Researcher: The target is an N-acetyltransferase from Chloroflexota, possibly a single domain of it.

Target sequence: MEEAGYFIRLAEPGDIELLKKSVKSTLASPEGKGSKKKFEDAIARNELLILERRDPRLPEPKVEAFIEWYTRVDGSVTIRDAGSIGDEFKPGAIKRLVRELIHLTRPTSVTVKVRADQTQWREVFEDLAGFEFTGQEYSRPHWRLIYVWTPEAERRATRRAQPRPAAGRGERRRPR

Starting minibinder sequence: QSIAYVILVIRIQIKLFERKADNVGPGEAETKAYLKKLIKFLKKQLKKLEKLKKKADDDSSDDQ

The predicted pose of the binder on its target:
Amino acid sequence: MEEAGYFIRLAEPGDIELLKKSVKSTLASPEGKGSKKKFEDAIARNELLILERRDPRLPEPKVEAFIEWYTRVDGSVTIRDAGSIGDEFKPGAIKRLVRELIHLTRPTSVTVKVRADQTQWREVFEDLAGFEFTGQEYSRPHWRLIYVWTPEAERRATRRAQPRPAAGRGERRRPR
Amino acid sequence: QSIAYVILVIRIQIKLFERKADNVGPGEAETKAYLKKLIKFLKKQLKKLEKLKKKADDDSSDDQ
Repeated sequence: MEEAGYFIRLAEPGDIELLKKSVKSTLASPEGKGSKKKFEDAIARNELLILERRDPRLPEPKVEAFIEWYTRVDGSVTIRDAGSIGDEFKPGAIKRLVRELIHLTRPTSVTVKVRADQTQWREVFEDLAGFEFTGQEYSRPHWRLIYVWTPEAERRATRRAQPRPAAGRGERRRPR
Repeated sequence: QSIAYVILVIRIQIKLFERKADNVGPGEAETKAYLKKLIKFLKKQLKKLEKLKKKADDDSSDDQ
């Protein structure tokens, strides 16, 4: 391996201590309360992905972000949690993990609930092609916005983003 | 990495099929048996793919 790069893998039990220590705020827990049992359970299900940067000049990879989900028997997926490693919010790493989750699981839908007061998390899902706001719910003491991805919604977003040959440029569907 | 992605997909699918097998009703013994055979087959294929990936990784210094 001669070049640094980004790789996605399933998390392993050895990742738990890093995740607990280095993830200060997550989608599900903005105040930063990780649980060893939560990570153990997701790892046992093979429903926790890690994005890491591998650099052959360094002794070990740098873990950048994670995503945890649950696939129901009907093929629908719920994103249960996600987070950046370290102090800085890394929306690009999170978006890459969400896209890879969709490719790997080929879901009938993906649902995520985002606290209404978490602007940075709302922007992640508003930026991703195919995720659409569908409603909100109260889960004491917080309101949560519900975003749902479907294959049809992604196809619509992708068609709008494609440039016409020779003359124009496409625009993404999700304005900011 | 085509091999790496197939391995990821298969590992995820095995757990999903196990979940489906655990959720079949009592009157669907044939469906459960089919899922268990599929899981066994996928676990065997995964083992072969992991060996192939390890060999490819060990040989990668000679090839692009």

All structures and binding effects discussed here come from computation, with none measured in a laboratory.

What does Arg11Gln do in the binder's first helix?

Modeller: Arg11 lies against the target's Leu10 and makes a backbone hydrogen bond with its Asn46. Predicted affinity rises with glutamine, so this candidate becomes the working design. Gln11 keeps both interactions, leaving the gain unexplained by contacts, though a shorter, neutral side chain may sit more comfortably beside leucine.

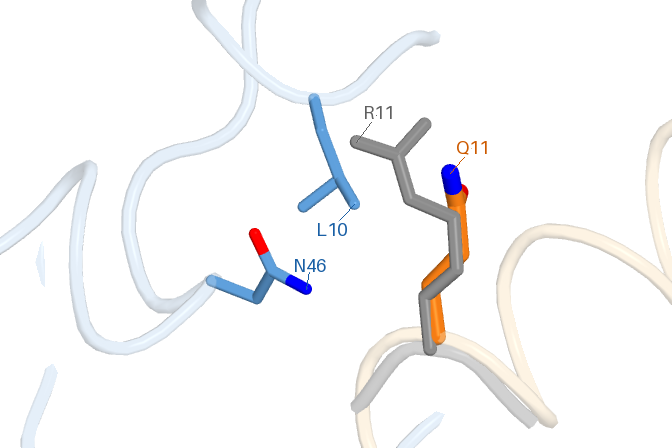
Arg11Gln, with the old side chain in gray, the new one in orange, and the target's Leu10 and Asn46 in blue. Only one of the repeated predictions is pictured each time, with dashes for its possible hydrogen bonds; a bond that most other predictions lack is treated as absent in the text.

Researcher: And Lys15Arg, a turn further along?

Modeller: Lys15 rests against the target's Arg45 and Asn46. The candidate scores far below the working design and has no reliable predicted placement. Both side chains are positive, so the likely difficulty is shape: arginine's broad guanidinium group may not fit where lysine's slim tip does.

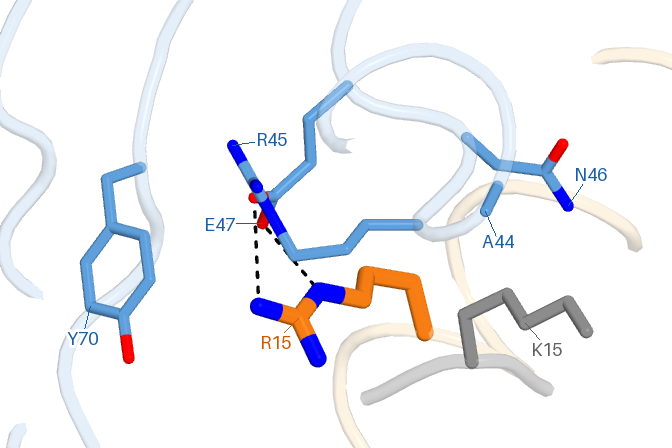
Lys15Arg near the target's Ala44, Arg45, Asn46, Glu47 and Tyr70.

Researcher: What about Val9Asn/Ile12Phe?

Modeller: Val9 only grazes the target's Leu104, while Ile12 nestles against its Trp69 and Leu104. Predicted affinity falls sharply, and the binder's position becomes uncertain. Phenylalanine may be too bulky for that hydrophobic patch, and asparagine is a poor partner for leucine, but their effects cannot be separated here.

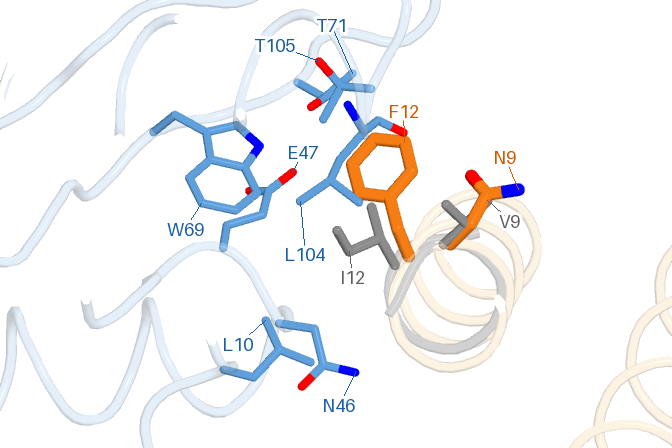
Val9Asn/Ile12Phe laid onto the earlier design's pose, near the target's Leu10, Trp69 and Leu104.

Researcher: How does Ile12Met/Leu16Asn fare?

Modeller: Ile12 again starts on the target's Trp69 and Leu104, and Leu16 covers its Thr71. The pair is expected to hurt badly, with no dependable binding arrangement emerging. Flexible methionine could lose isoleucine's snug fit, while asparagine removes nonpolar surface one turn away. Either could be responsible.

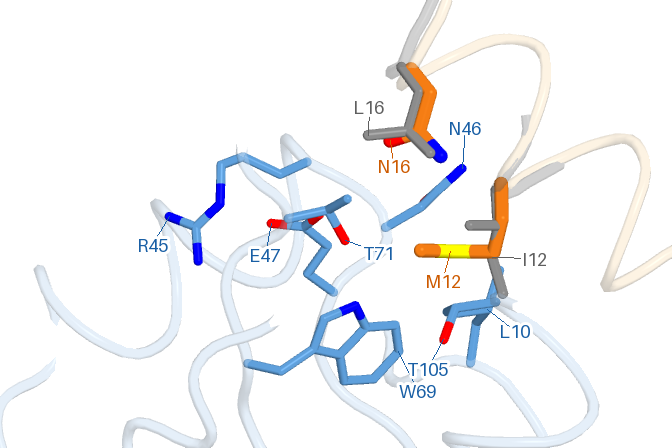
Ile12Met/Leu16Asn laid onto the earlier design's pose, near the target's Trp69, Thr71 and Thr105.

Researcher: What happens with Val9Tyr/Ala21Leu?

Modeller: Val9 has just that glancing contact with the target's Leu104, and Ala21 has no consistent partner on the target. Predicted affinity increases, and both substitutions enter the working design. Tyr9 now packs against Leu104, while Leu21 stays off the interface. Elsewhere, the binder's Tyr5 gains a hydrogen bond to the target's Glu100, Ile12 reaches its Leu10, and Gln13 hydrogen-bonds to its Leu104 backbone. The larger ring may seat the helix better, although leucine could contribute through the binder's own fold.

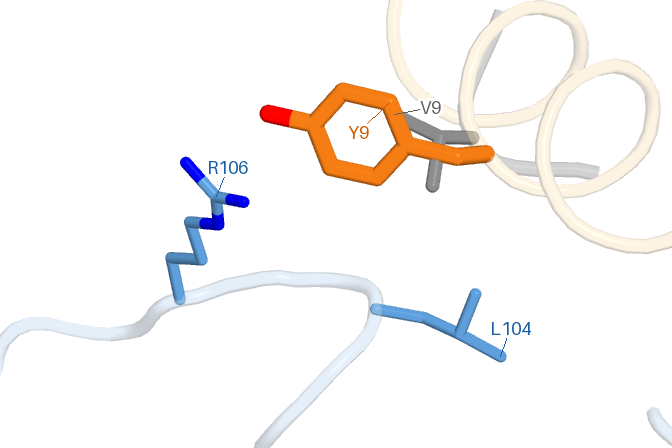
Val9Tyr beside the target's Leu104 and Arg106.

Researcher: Suppose we take Tyr9Val/Arg19Tyr.

Modeller: Tyr9 leans on the target's Leu104. Arg19 forms a salt bridge with the target's Glu47, packs against its Tyr70 and hydrogen-bonds to its Thr71 backbone, despite the like charge of its Arg45 nearby. This candidate scores well below the working design, without a trustworthy placement. Valine at 9 allowed binding in earlier predictions, so suspicion falls mainly on Tyr19, which cannot form the salt bridge.

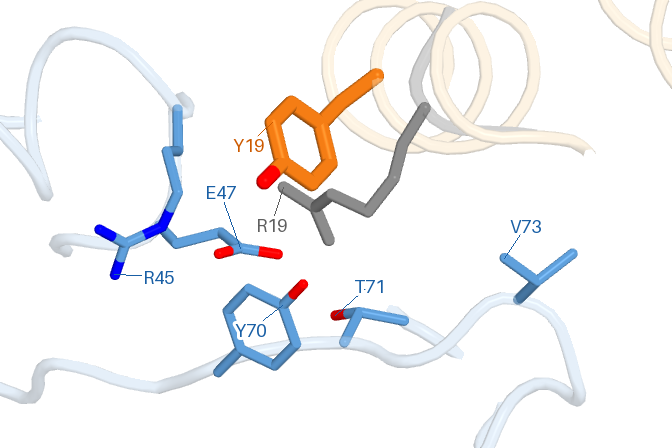
Arg19Tyr near the target's Arg45, Glu47, Tyr70 and Thr71.

Researcher: What does Ile12Leu do alone?

Modeller: Ile12 sits among the target's Leu10, Trp69 and Leu104. Predicted affinity decreases steeply. Leu12 keeps Trp69 and Leu104 but trades Leu10 for Asn46. The binder also loses three links to the target: Gln11's hydrogen bond with Asn46, Lys15's contact with Arg45, and Leu16's with Thr71. The isomers branch at different carbons, which apparently is enough to shift the helix.

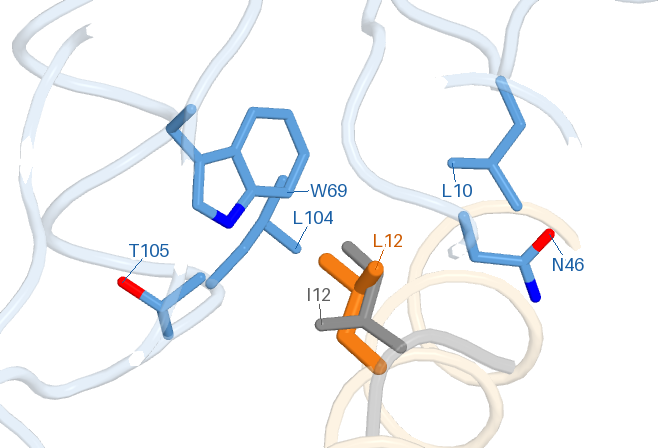
Ile12Leu among the target's Leu10, Asn46, Trp69 and Leu104.

Researcher: And Gln13Lys?

Modeller: Gln13 hydrogen-bonds to the backbone of the target's Leu104. Predicted affinity is essentially unchanged, and glutamine stays. Lys13 gives up the bond and merely brushes the target's Thr105. That bond seems to add little, perhaps because water can satisfy the same groups.

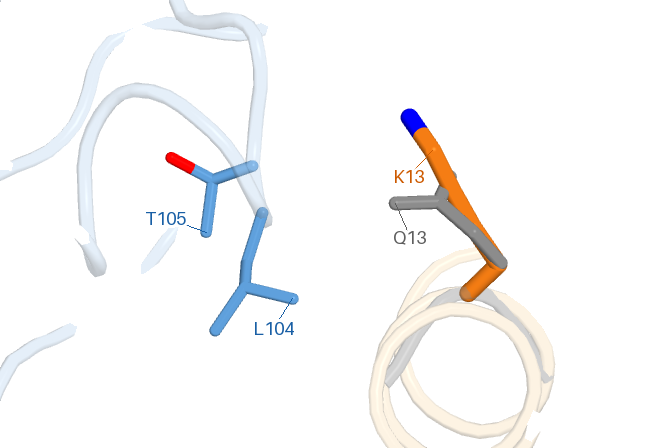
Gln13Lys beside the target's Leu104 and Thr105.

Researcher: How about Arg19Phe?

Modeller: Arg19 holds the target's Glu47, Tyr70 and Thr71 backbone. Replacing it is expected to hurt greatly. Phe19 lies instead along the target's Thr71, Arg72 and Val73. The binder's Lys15 takes over the salt bridge to Glu47 but leaves Arg45. Its Ile12 exchanges the target's Leu10 for Thr105, and Gln11 loses its bond to Asn46. Arginine probably fixes the helix in place through polar interactions that a ring cannot supply.

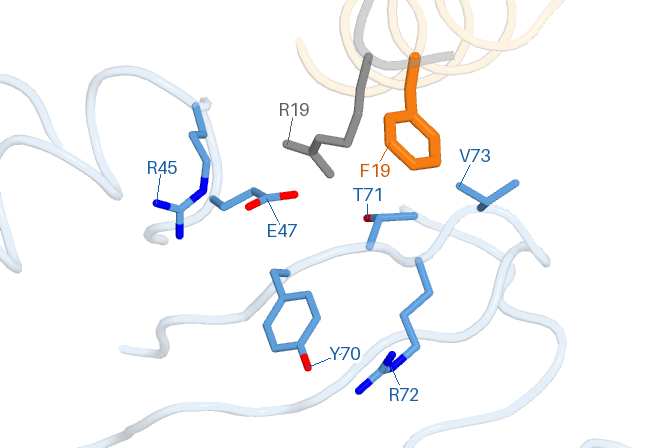
Arg19Phe near the target's Glu47, Tyr70, Thr71, Arg72 and Val73.

Researcher: What comes of Leu16Ile/Glu50Lys?

Modeller: Leu16 touches the target's Thr71, while Glu50, in the second helix, makes no lasting target contact. The candidate scores above the working design and replaces it. Ile16 spans both Thr71 and Thr105 of the target, so its branching may suit their methyl groups. Lys50 remains off the interface, but its charge reversal could also matter.

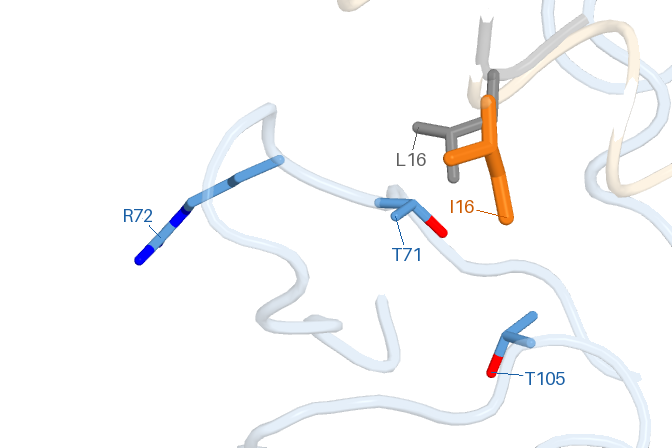
Leu16Ile with the target's Thr71, Arg72 and Thr105.

Researcher: What is predicted for Lys20Arg/Asp22Asn?

Modeller: Lys20 hydrogen-bonds to the backbone of the target's Val73, and Asp22 has no regular partner there. The candidate scores about level with the working design and is not adopted. Arg20 only skims the target's Val73 and Gly75, while Asn22 makes no steady contact. This edge of the interface seems forgiving.

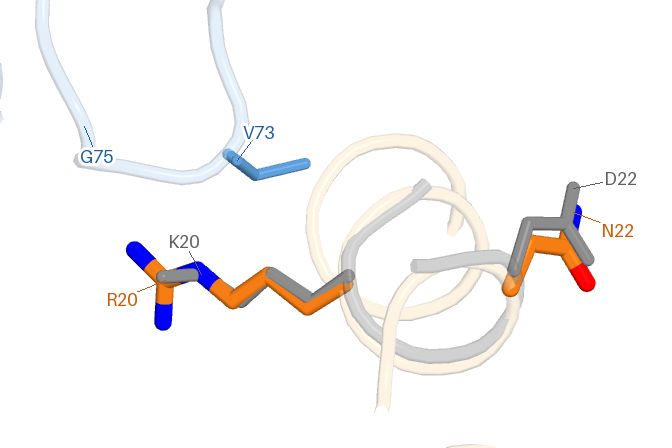
Lys20Arg/Asp22Asn with the target's Val73 and Gly75.

Researcher: And Val6Thr/Asp63Ser?

Modeller: Neither Val6 in the first helix nor Asp63 in the tail consistently touches the target. Predicted affinity holds steady, and the working design stands. The replacements also stay clear of the target, which probably explains the lack of effect.

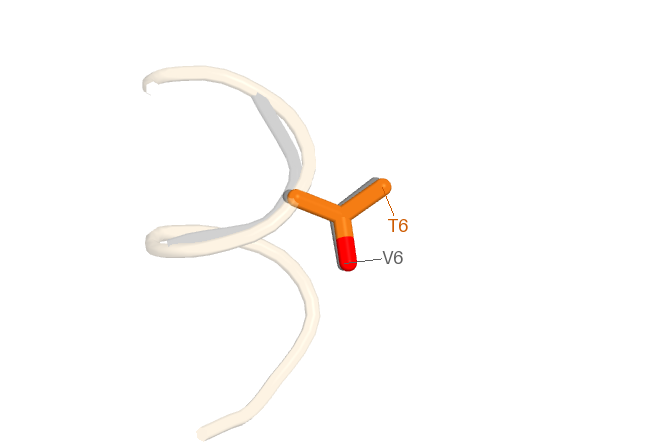
Val6Thr, with no target residue close enough to be drawn.

Researcher: Where does Tyr9Lys/Gln13Lys land?

Modeller: Both original residues meet the target's Leu104, Tyr9 by packing and Gln13 by a hydrogen bond to its backbone. Predicted affinity falls. Lys9 still reaches Leu104, but Lys13 has no stable contact, and the binder's Ile16 loses the target's Thr105. Since Gln13Lys alone was neutral in an earlier design, losing the ring is the likelier cause, though two added positive charges near the target's Arg106 may contribute.

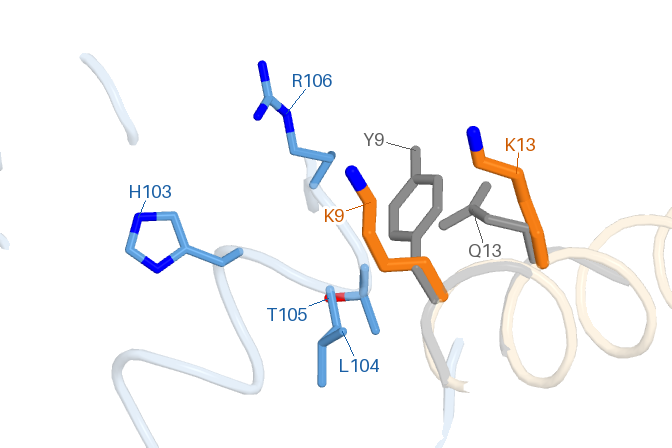
Tyr9Lys/Gln13Lys near the target's His103, Leu104, Thr105 and Arg106.

Researcher: What about Tyr9Asn/Arg19Ser?

Modeller: Tyr9 covers the target's Leu104, and Arg19 engages its Glu47, Tyr70 and Thr71. Predicted affinity decreases drastically, and no convincing placement remains. Small polar side chains probably can neither cover the leucine nor span the distance to the glutamate, but each one's share is unknown.

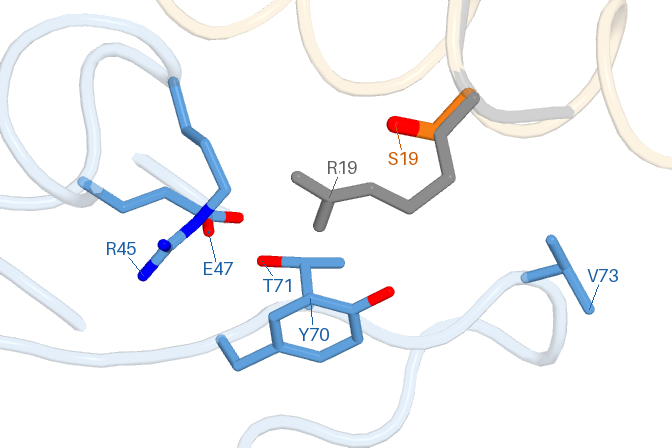
Arg19Ser laid onto the earlier design's pose, near the target's Glu47, Tyr70 and Thr71.

Researcher: How does Ile12Val/Lys15His compare?

Modeller: Ile12 contacts the target's Leu10, Trp69 and Leu104. Lys15 lies along its Arg45 and Asn46 and here also hydrogen-bonds to its Ala44 backbone. The candidate scores far below the working design. Val12 retains only Leu104, and His15 hydrogen-bonds to Glu47 and the Arg45 backbone instead. The binder's Leu8 loses the target's Leu49 and picks up its Arg9, Gln11 loses its bond to Asn46, and Ile16 leaves Thr71. The shorter side chains appear to unseat the helix despite the new hydrogen bonds.

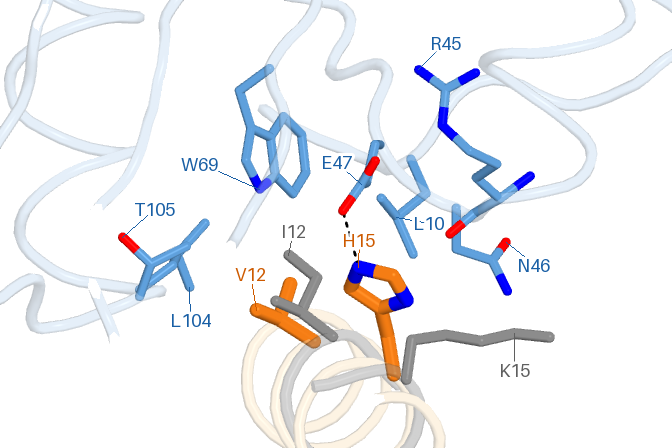
Ile12Val/Lys15His near the target's Leu10, Arg45, Glu47, Trp69 and Leu104.

Researcher: And Tyr9Arg/Ile12Leu?

Modeller: Tyr9 and Ile12 share the target's Leu104, with Ile12 also touching its Leu10 and Trp69. This pair is expected to hurt severely, and where the binder would sit is unclear. Ile12Leu alone carried a large penalty earlier and could account for this, so we learn little about arginine at 9.

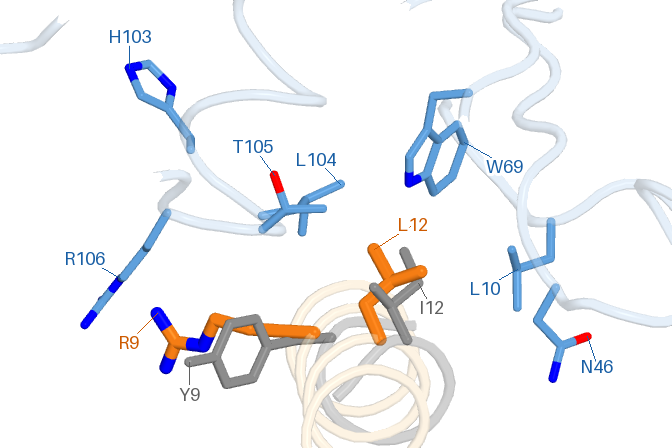
Tyr9Arg/Ile12Leu near the target's Leu10, Trp69, Leu104 and Arg106.

Researcher: What does Lys20Arg do by itself?

Modeller: Lys20 has its hydrogen bond to the target's Val73 backbone. Predicted affinity hardly moves, so lysine stays. Arg20 again makes only light contact with the target's Val73 and Gly75, suggesting that the bond is dispensable.

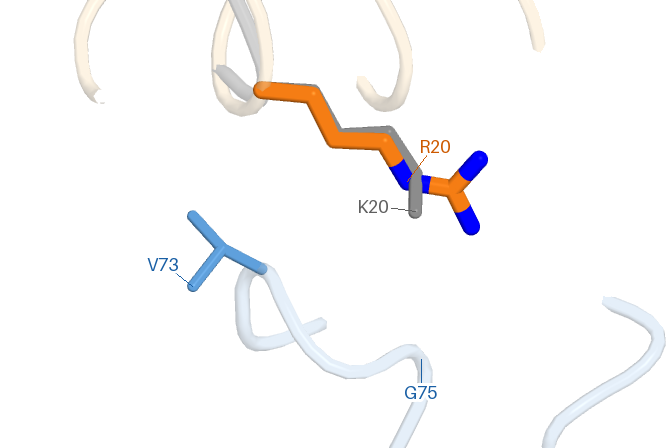
Lys20Arg beside the target's Val73 and Gly75.

Researcher: What happens with Leu8Phe/Arg19Lys?

Modeller: Leu8 fits among the target's Ile8, Leu10, Leu49 and Leu104, while Arg19 ties together its Glu47, Tyr70 and Thr71. Predicted affinity falls a long way, leaving no credible bound arrangement. Phenylalanine may crowd the hydrophobic cluster, and lysine, though positive, may be unable to serve both the glutamate and the Thr71 backbone. Either could explain the drop.

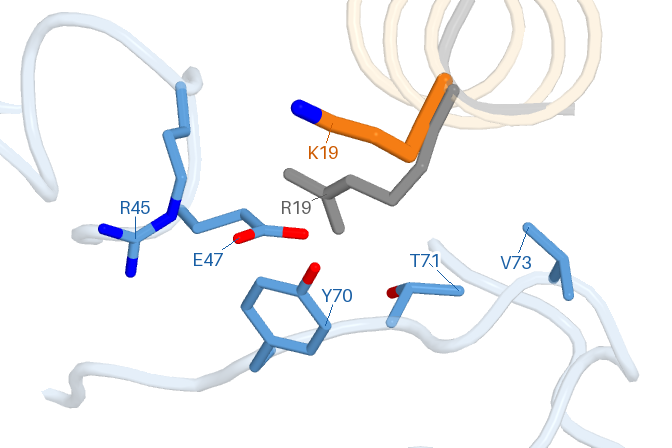
Arg19Lys laid onto the earlier design's pose, near the target's Glu47, Tyr70 and Thr71.

Researcher: Which design is best overall?

Modeller: The one carrying Val9Tyr/Arg11Gln/Leu16Ile/Ala21Leu/Glu50Lys. It scores far above the starting design, and its interface is predicted with confidence.

Final sequence: QSIAYVILYIQIQIKIFERKLDNVGPGEAETKAYLKKLIKFLKKQLKKLKKLKKKADDDSSDDQ

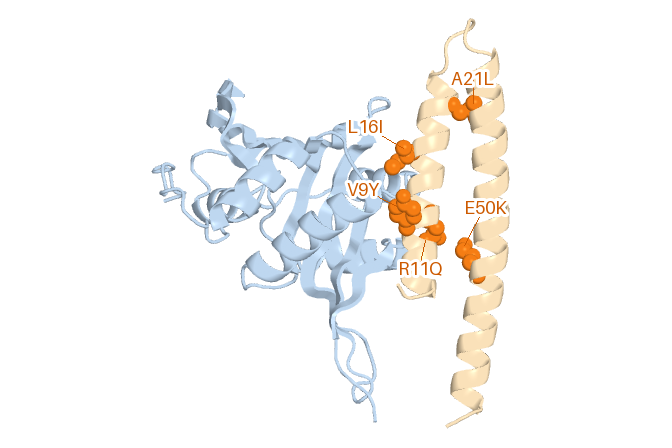
The final complex, with the target in pale blue, the binder in pale orange, and side chains that differ from the start as orange spheres.

Researcher: So what does this target want from a binder?

Modeller: The predictions favor one helix presenting closely fitted hydrophobic side chains alongside long polar ones. The binder's Leu8 and Ile12 fill the patch formed by the target's Leu10, Leu49, Trp69 and Leu104, with Tyr5 and Tyr9 also covering Leu104. Branched Ile16 bridges the target's Thr71 and Thr105.

On the polar side, they favor neutral glutamine at binder position 11, lysine at 15 beside the target's Arg45 and Asn46, and arginine at 19 for its Glu47 and Thr71 backbone. Binder positions 13 and 20 look more tolerant, as do 6, 22 and 63 away from the interface.

The predictions argue against disturbing the binder's Ile12, Lys15 or Arg19. Every candidate altering one of them scores far below the working design, although many carry a second substitution. Even the conservative Ile12Leu and Lys15Arg are each expected to hurt badly, so matching hydrophobicity or charge without matching shape is the main thing to avoid.